The target is the DUF7716 domain-containing protein from Variovorax paradoxus, and the binder is a small helical protein.

Target sequence: MANEILRMQKISLKEAIEEIENFKGWLYLSPPPWSVESEGFFYSTDVDLLPVDEKKIRDEFEAQGWKSTVSKEDIEDIIENTKNQIEDPSIDQLFEAFNFFYENDAYIEW

Starting binder: SPLTREEKSRAAERVHRKLSPEKKAQLLQIHRDLVSGKISESEAASRVAEVLGEEYSVEDLIKIMEYIVARILRELKKQ

Every structure and every outcome below is computed, not measured: a variant is judged by how a structure prediction model scores its interface with the target.

### Trial 1: S9→E with Y67→R

The first candidate changes two binder residues. In the starting design, S9 on helix 1 sits against the target's W26 and hydrogen-bonds to D74. Y67 on helix 4 lies against F101 and hydrogen-bonds to D105.

The candidate is inferior by the score, so the starting design remains the parent sequence. The model doesn't place either new side chain reliably. One plausible factor is that E9 brings a negative charge towards the acidic D74, while R67 gives up the aromatic ring that faced F101. The two effects can't be separated here.

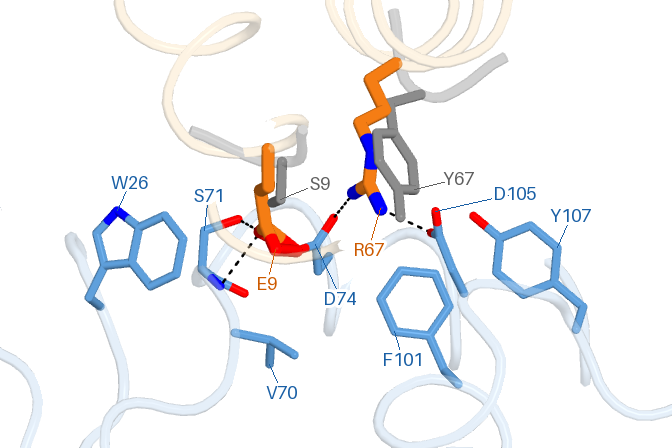
Close-up of S9→E and Y67→R, with the old side chains in gray, the new ones in orange and the target's W26, V70, S71, D74, F101, D105 and Y107 in blue. The close-ups each come from a single predicted structure, whose polar contacts are dashed; the text counts only contacts that most of the models share.

### Trial 2: S9→Q

This mutation takes position 9 alone, again from the starting design. Glutamine is longer than the serine that touches W26 and D74, but it is neutral.

Predicted affinity falls, and the parent sequence is unchanged. Q9 keeps both of the serine's contacts, so the local picture doesn't explain the drop. The changes lie elsewhere: K63 loses its contacts with D105 and Y67 no longer rests on F101, although R5, R71 and R74 pick up new acidic partners. The extra bulk at position 9 may disturb the fit of the neighboring helix.

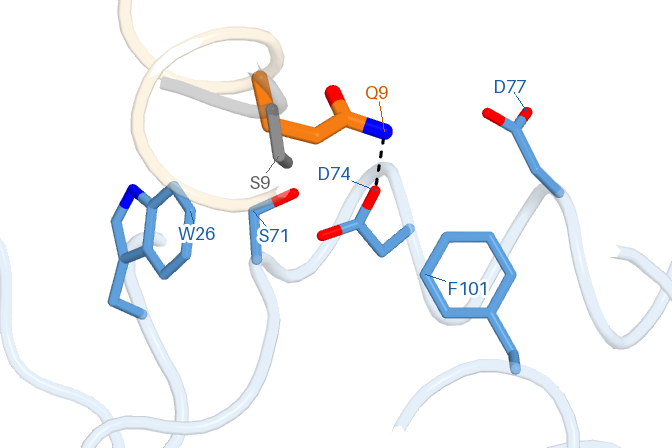
Close-up of S9→Q, with the target's W26, S71, D74, D77 and F101.

### Trial 3: K63→I

K63 on helix 4 reaches the target's D105, lying against it and hydrogen-bonding to its backbone. The mutation replaces this long, charged side chain with a branched hydrophobic one.

The predicted effect is negative, and the starting design stays in place. The model has no dependable position for I63. Isoleucine can neither pair with an acid nor form a side-chain hydrogen bond, which probably accounts for the loss beside D105.

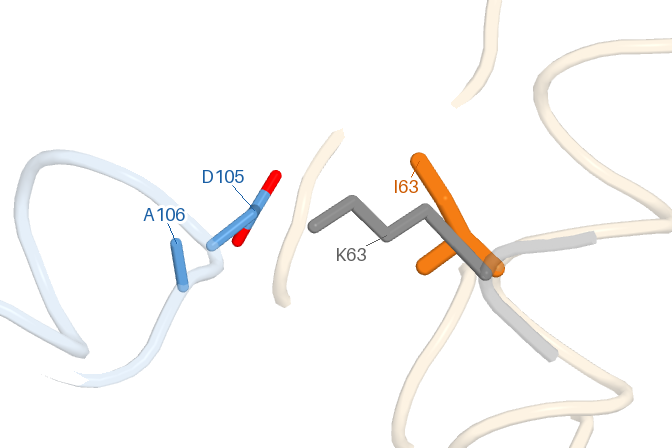
Close-up of K63→I, with the target's D105 and A106.

### Trial 4: A11→L

A11 is on helix 1 but has no lasting contact with the target. Leucine adds hydrophobic bulk there.

By the score, the candidate is level with the parent sequence, which is kept. L11 finds no lasting target contact either, which fits the lack of any clear change.

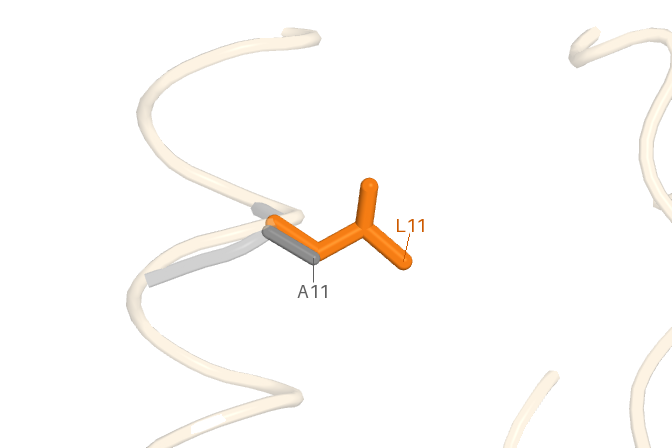
Close-up of A11→L, where no target residue is close enough to be drawn.

### Trial 5: R14→Q with K77→D

Both mutations remove a positive charge from the binder. R14 on helix 1 forms a salt bridge with the target's E54, and K77 on helix 4 forms one with E80.

Predicted affinity falls sharply, and the parent sequence stands. Neither new side chain is placed with confidence. Q14 can't form a salt bridge with E54, and D77 would set a negative charge near E80, so lost charge pairing is the likely theme. How much each mutation contributes is unknown.

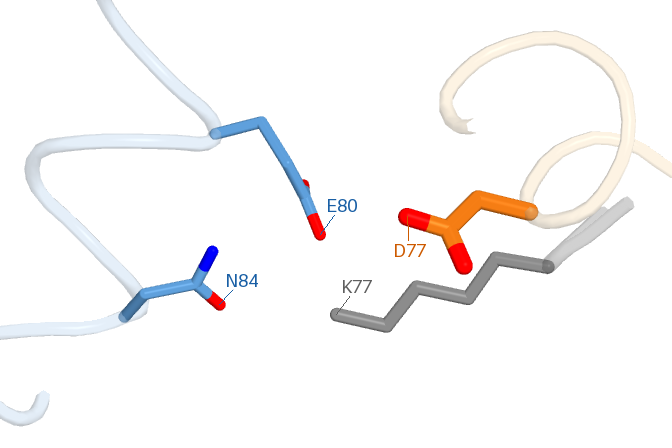
Close-up of K77→D, laid onto the parent's pose, with the target's E80 and N84.

### Trial 6: E6→Y with R71→I

E6 on helix 1 touches W26 and R58, forms a salt bridge with R58 and hydrogen-bonds to S68, though it also lies near the acidic E62. R71 on helix 4 sits against E73 and forms salt bridges with D74 and D77. This candidate makes one residue aromatic and the other aliphatic.

It is inferior by the score and is not carried forward. Y6 still touches W26 and R58 but loses the salt bridge and the bond to S68, while I71 has no lasting contact. The whole pose shifts, and R5 exchanges some of its contacts for others. Two charged residues become uncharged, which probably weakens the pairing with the target, but the pair can't be untangled.

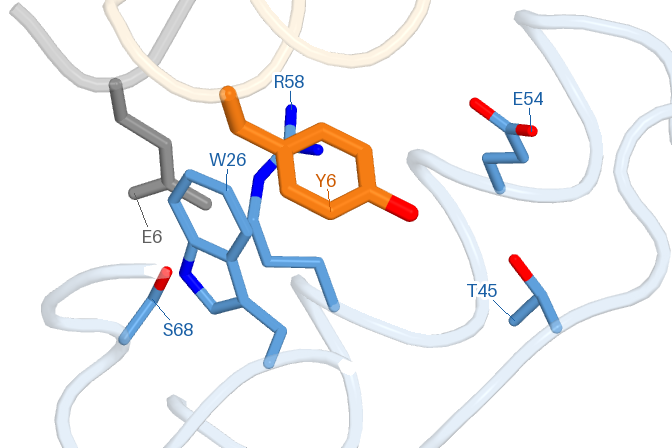
Close-up of E6→Y, with the target's W26, T45, E54, R58 and S68.

### Trial 7: E6→L with A70→W

Position 6 changes again, this time to leucine, from the same E6 contacts with W26, R58 and S68. On helix 4, the small A70, which only grazes D77 and Y107, becomes a large tryptophan.

The predicted effect is strongly negative, and the starting design is still the parent. Neither new side chain has a reliable position. L6 can't pair with R58, and W70 may be too bulky for its place; either could be responsible.

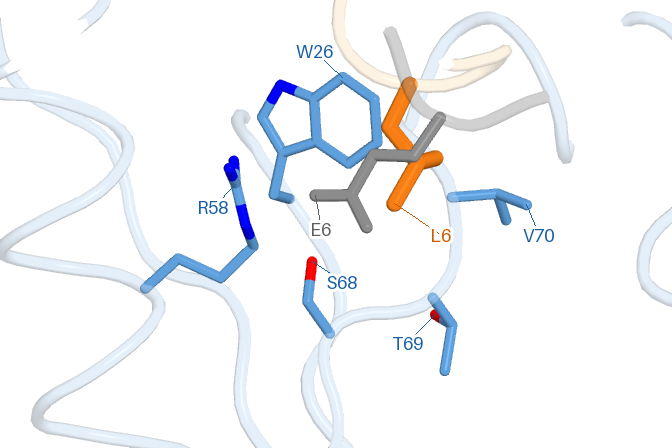
Close-up of E6→L, with the target's W26, R58, S68, T69 and V70.

### Trial 8: E13→G with K78→E

E13 on helix 1 lies near the target's E73, two negative charges side by side. K78 on helix 4 forms a salt bridge with E76. The candidate removes the first side chain and reverses the charge of the second.

It is far superior by the score and becomes the new parent sequence. Neither G13 nor E78 has a lasting target contact. Nearby, R74 gains a salt bridge with E80 while R71 loses one with D77. Relief of the repulsion between E13 and E73 is a reasonable explanation, but the loss of K78's salt bridge offers no obvious benefit, and the pair was not tested separately.

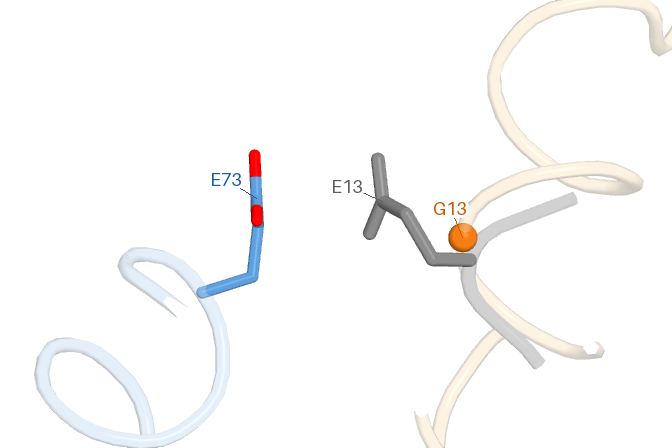
Close-up of E13→G, with the target's E73.

### Trial 9: K18→R with K63→L

Working from the new parent, this candidate swaps one positive residue for another at K18, which has only a slight contact with D48. It also replaces K63, still engaged with D105, with leucine.

Predicted affinity drops by a wide margin, and the parent sequence is retained. Neither R18 nor L63 has a lasting contact. The loss of a polar, charged partner for D105 is the likelier cause, in line with K63→I, though K18→R may contribute.

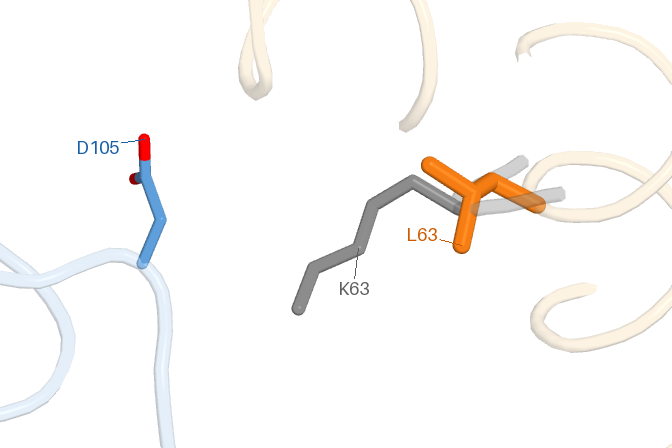
Close-up of K63→L, with the target's D105.

### Trial 10: E6→Q with R10→Q

Both residues lie on helix 1. E6 touches W26, pairs with R58 and hydrogen-bonds to S68; R10 rests against W26 and hydrogen-bonds to Y28. Glutamine keeps each position polar but removes its charge.

The candidate is far inferior by the score, so the parent is unchanged. The model settles on no clear position for either glutamine. Losing the charge that pairs E6 with R58 may matter, but this double change can't show which position costs more.

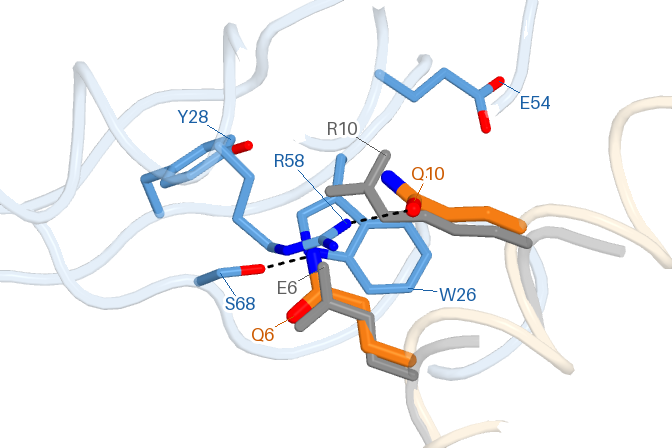
Close-up of E6→Q and R10→Q, with the target's W26, Y28, E54, R58 and S68.

### Trial 11: A11→L with A70→G

A11→L returns, now in the newer parent and alongside A70→G. A11 has no lasting target contact, and A70 only grazes D77.

The candidate is superior by the score and becomes the parent sequence. L11 and G70 make no lasting contacts, and R71 exchanges a salt bridge with D74 for one with E73. The contacts don't really explain the gain. A11→L alone made no clear difference in the starting design, which hints that A70→G matters, but the background has changed since then.

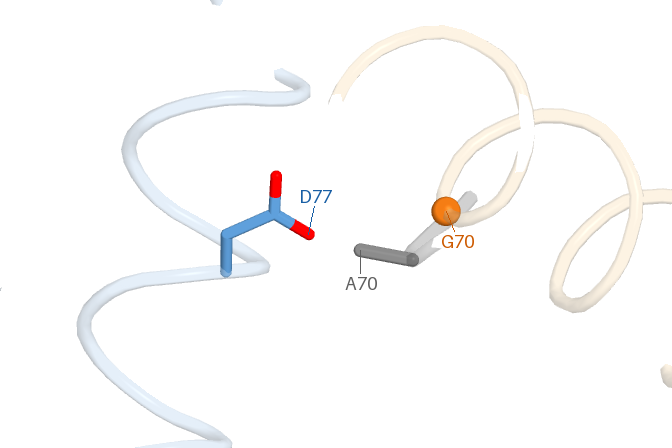
Close-up of A70→G, with the target's D77.

### Trial 12: R10→K with Y67→E

In this parent, R10 lies against W26 and E54, forms a salt bridge with E54 and hydrogen-bonds to Y28 and S68. Y67 rests on F101 and hydrogen-bonds to D105. Lysine keeps the positive charge at position 10, while glutamate puts a negative one at position 67.

The predicted effect is heavily negative, and the parent sequence stays. Neither replacement is placed confidently. E67 loses the aromatic ring and would bring a negative charge towards D105, a likely problem, but the cost of R10→K remains hidden within the pair.

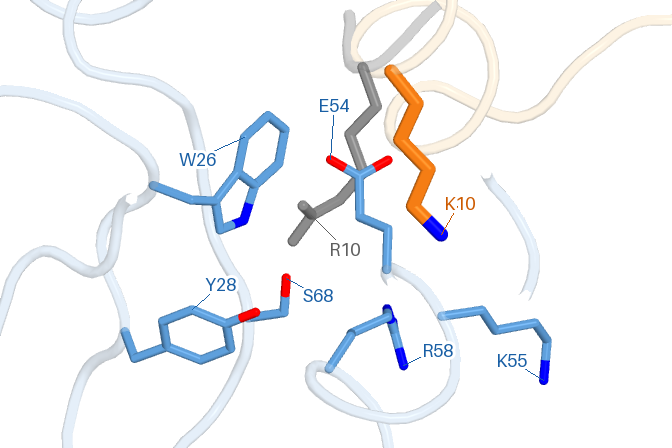
Close-up of R10→K, laid onto the parent's pose, with the target's W26, Y28, E54, K55, R58 and S68.

### Trial 13: K63→R

Position 63 changes alone, from one positively charged side chain to another. K63 lies against D105 and hydrogen-bonds to its backbone.

Predicted affinity rises, and the candidate becomes the new parent. R63 still rests against D105 and now forms a salt bridge with it. That direct charge pairing probably suits this acidic spot better than the contact it replaces.

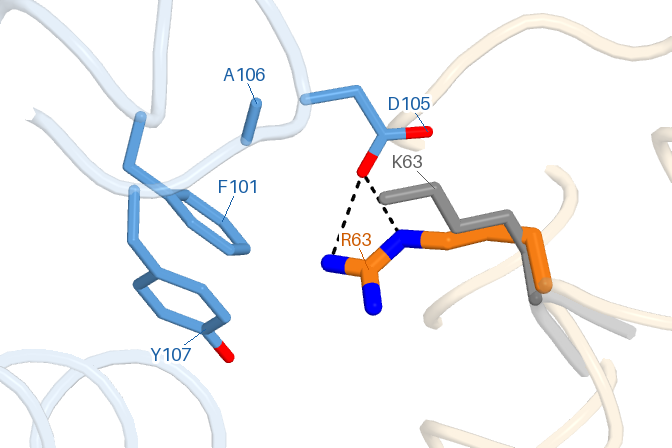
Close-up of K63→R, with the target's F101, D105, A106 and Y107.

### Trial 14: R10→Q

Here R10→Q is tested without a partner. The arginine touches W26 and E54, forms a salt bridge with E54 and hydrogen-bonds to Y28 and S68.

The candidate is inferior by a large margin, and the parent is kept. Q10 still touches W26 and E54 and gains a hydrogen bond to R58, but loses the salt bridge and the bonds to Y28 and S68. A neutral side chain evidently can't replace the charge pairing with E54, the probable reason for the fall.

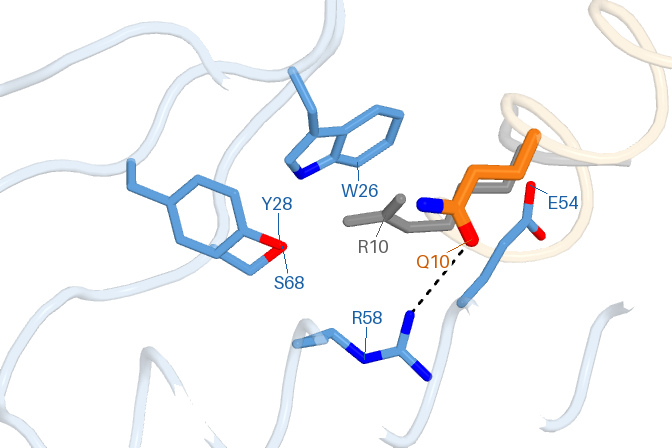
Close-up of R10→Q, with the target's W26, Y28, E54, R58 and S68.

### Trial 15: R14→F

R14 rests against the target's P51 and forms a salt bridge with E54. Phenylalanine is bulky and aromatic but carries no charge.

Predicted affinity falls steeply, and the parent sequence remains. F14 has no dependable position. As with glutamine in the earlier pair, phenylalanine can't form a salt bridge with E54, which likely outweighs anything its ring could offer P51.

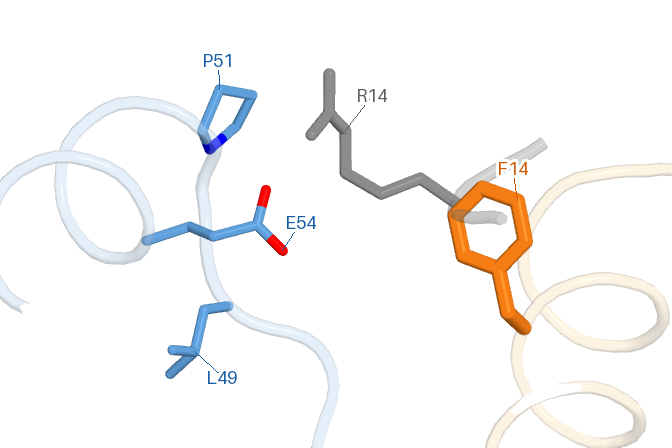
Close-up of R14→F, laid onto the parent's pose, with the target's L49, P51 and E54.

### Trial 16: R63→H

R63, now part of the parent, lies against D105 and forms a salt bridge with it. Histidine is smaller and usually mostly neutral near physiological pH.

The candidate is inferior by the score and is set aside. H63 stays against D105 and hydrogen-bonds to it, but the salt bridge is gone. R71 also moves its salt bridge from E73 to D74 and gains a hydrogen bond to S71. The weaker charge at position 63 is the simplest explanation.

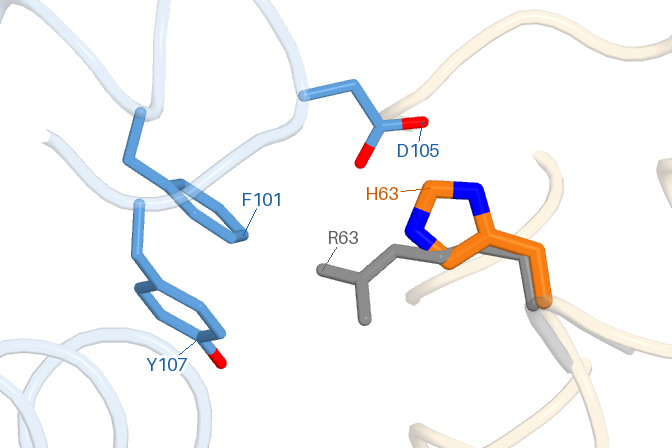
Close-up of R63→H, with the target's F101, D105 and Y107.

### Trial 17: R5→P

R5, near the start of helix 1, lies against F101, Y102 and D105 and hydrogen-bonds to the backbones of T69 and Y102. Proline is short and uncharged.

The predicted effect is strongly negative, and the parent sequence holds. P5 touches only D105. Further along the helix, R10 loses its salt bridge with E54 and its bond to S68, and R17 no longer rests on D48. Proline's side chain can't form hydrogen bonds, so the loss of those made by R5 is a likely part of the cause.

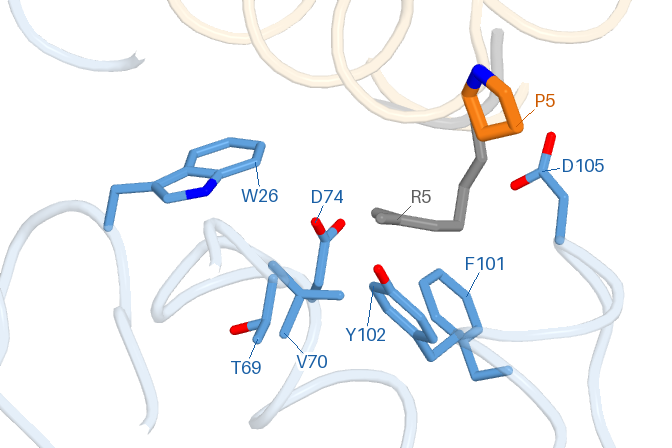
Close-up of R5→P, with the target's W26, T69, V70, D74, F101, Y102 and D105.

### The best design

The best design is therefore the parent that enters the last trial, carrying E13→G, K78→E, A11→L, A70→G and K63→R. It is far superior to the starting design by the score, and its predicted interface is confident.

Final binder: SPLTREEKSRLAGRVHRKLSPEKKAQLLQIHRDLVSGKISESEAASRVAEVLGEEYSVEDLIRIMEYIVGRILRELKEQ

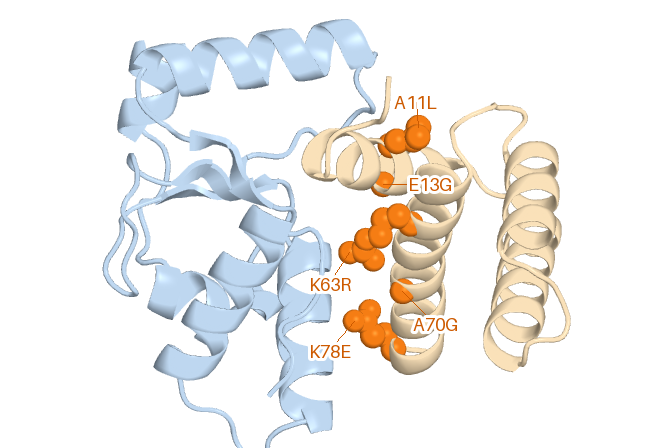
The whole final complex, with the target in pale blue, the binder in pale orange and the side chains that differ from the start shown as orange spheres.

### What this target wants from a binder

The predictions favor a binder that answers the target's many acidic residues with well-placed positive charges. On helix 1, R10 and R14 both pair with E54. Position 10 has the clearest support, since glutamine alone is much worse there; lysine also fails, but only alongside another mutation. At position 14, phenylalanine alone fails badly, and glutamine fails as part of a pair. R5 is better kept than replaced by proline.

On helix 4, position 63 favors a positive side chain facing D105: arginine beats lysine, while histidine, isoleucine and leucine all do worse, the last in a pair. R71, R74 and K77 also meet acidic residues, but the evidence is thinner: R71 and K77 were changed only in pairs, and R74 never.

Not every position wants a positive charge. E6 pairs with the target's R58, and every pair that replaces it loses ground. S9 favors staying small, as even a glutamine that keeps its contacts is worse. Y67 offers a ring to F101 and a polar group to D105, and both pairs that remove it fail.

The predictions advise against uncharged replacements for the arginines facing E54 and D105, and probably against a negative charge near E73, though E13→G was tested only with K78→E. Small residues at positions 13 and 70 are compatible with the best design, and position 11 seems to tolerate leucine. Changes without direct contacts can accompany large predicted gains, so a contact list alone is not a complete guide.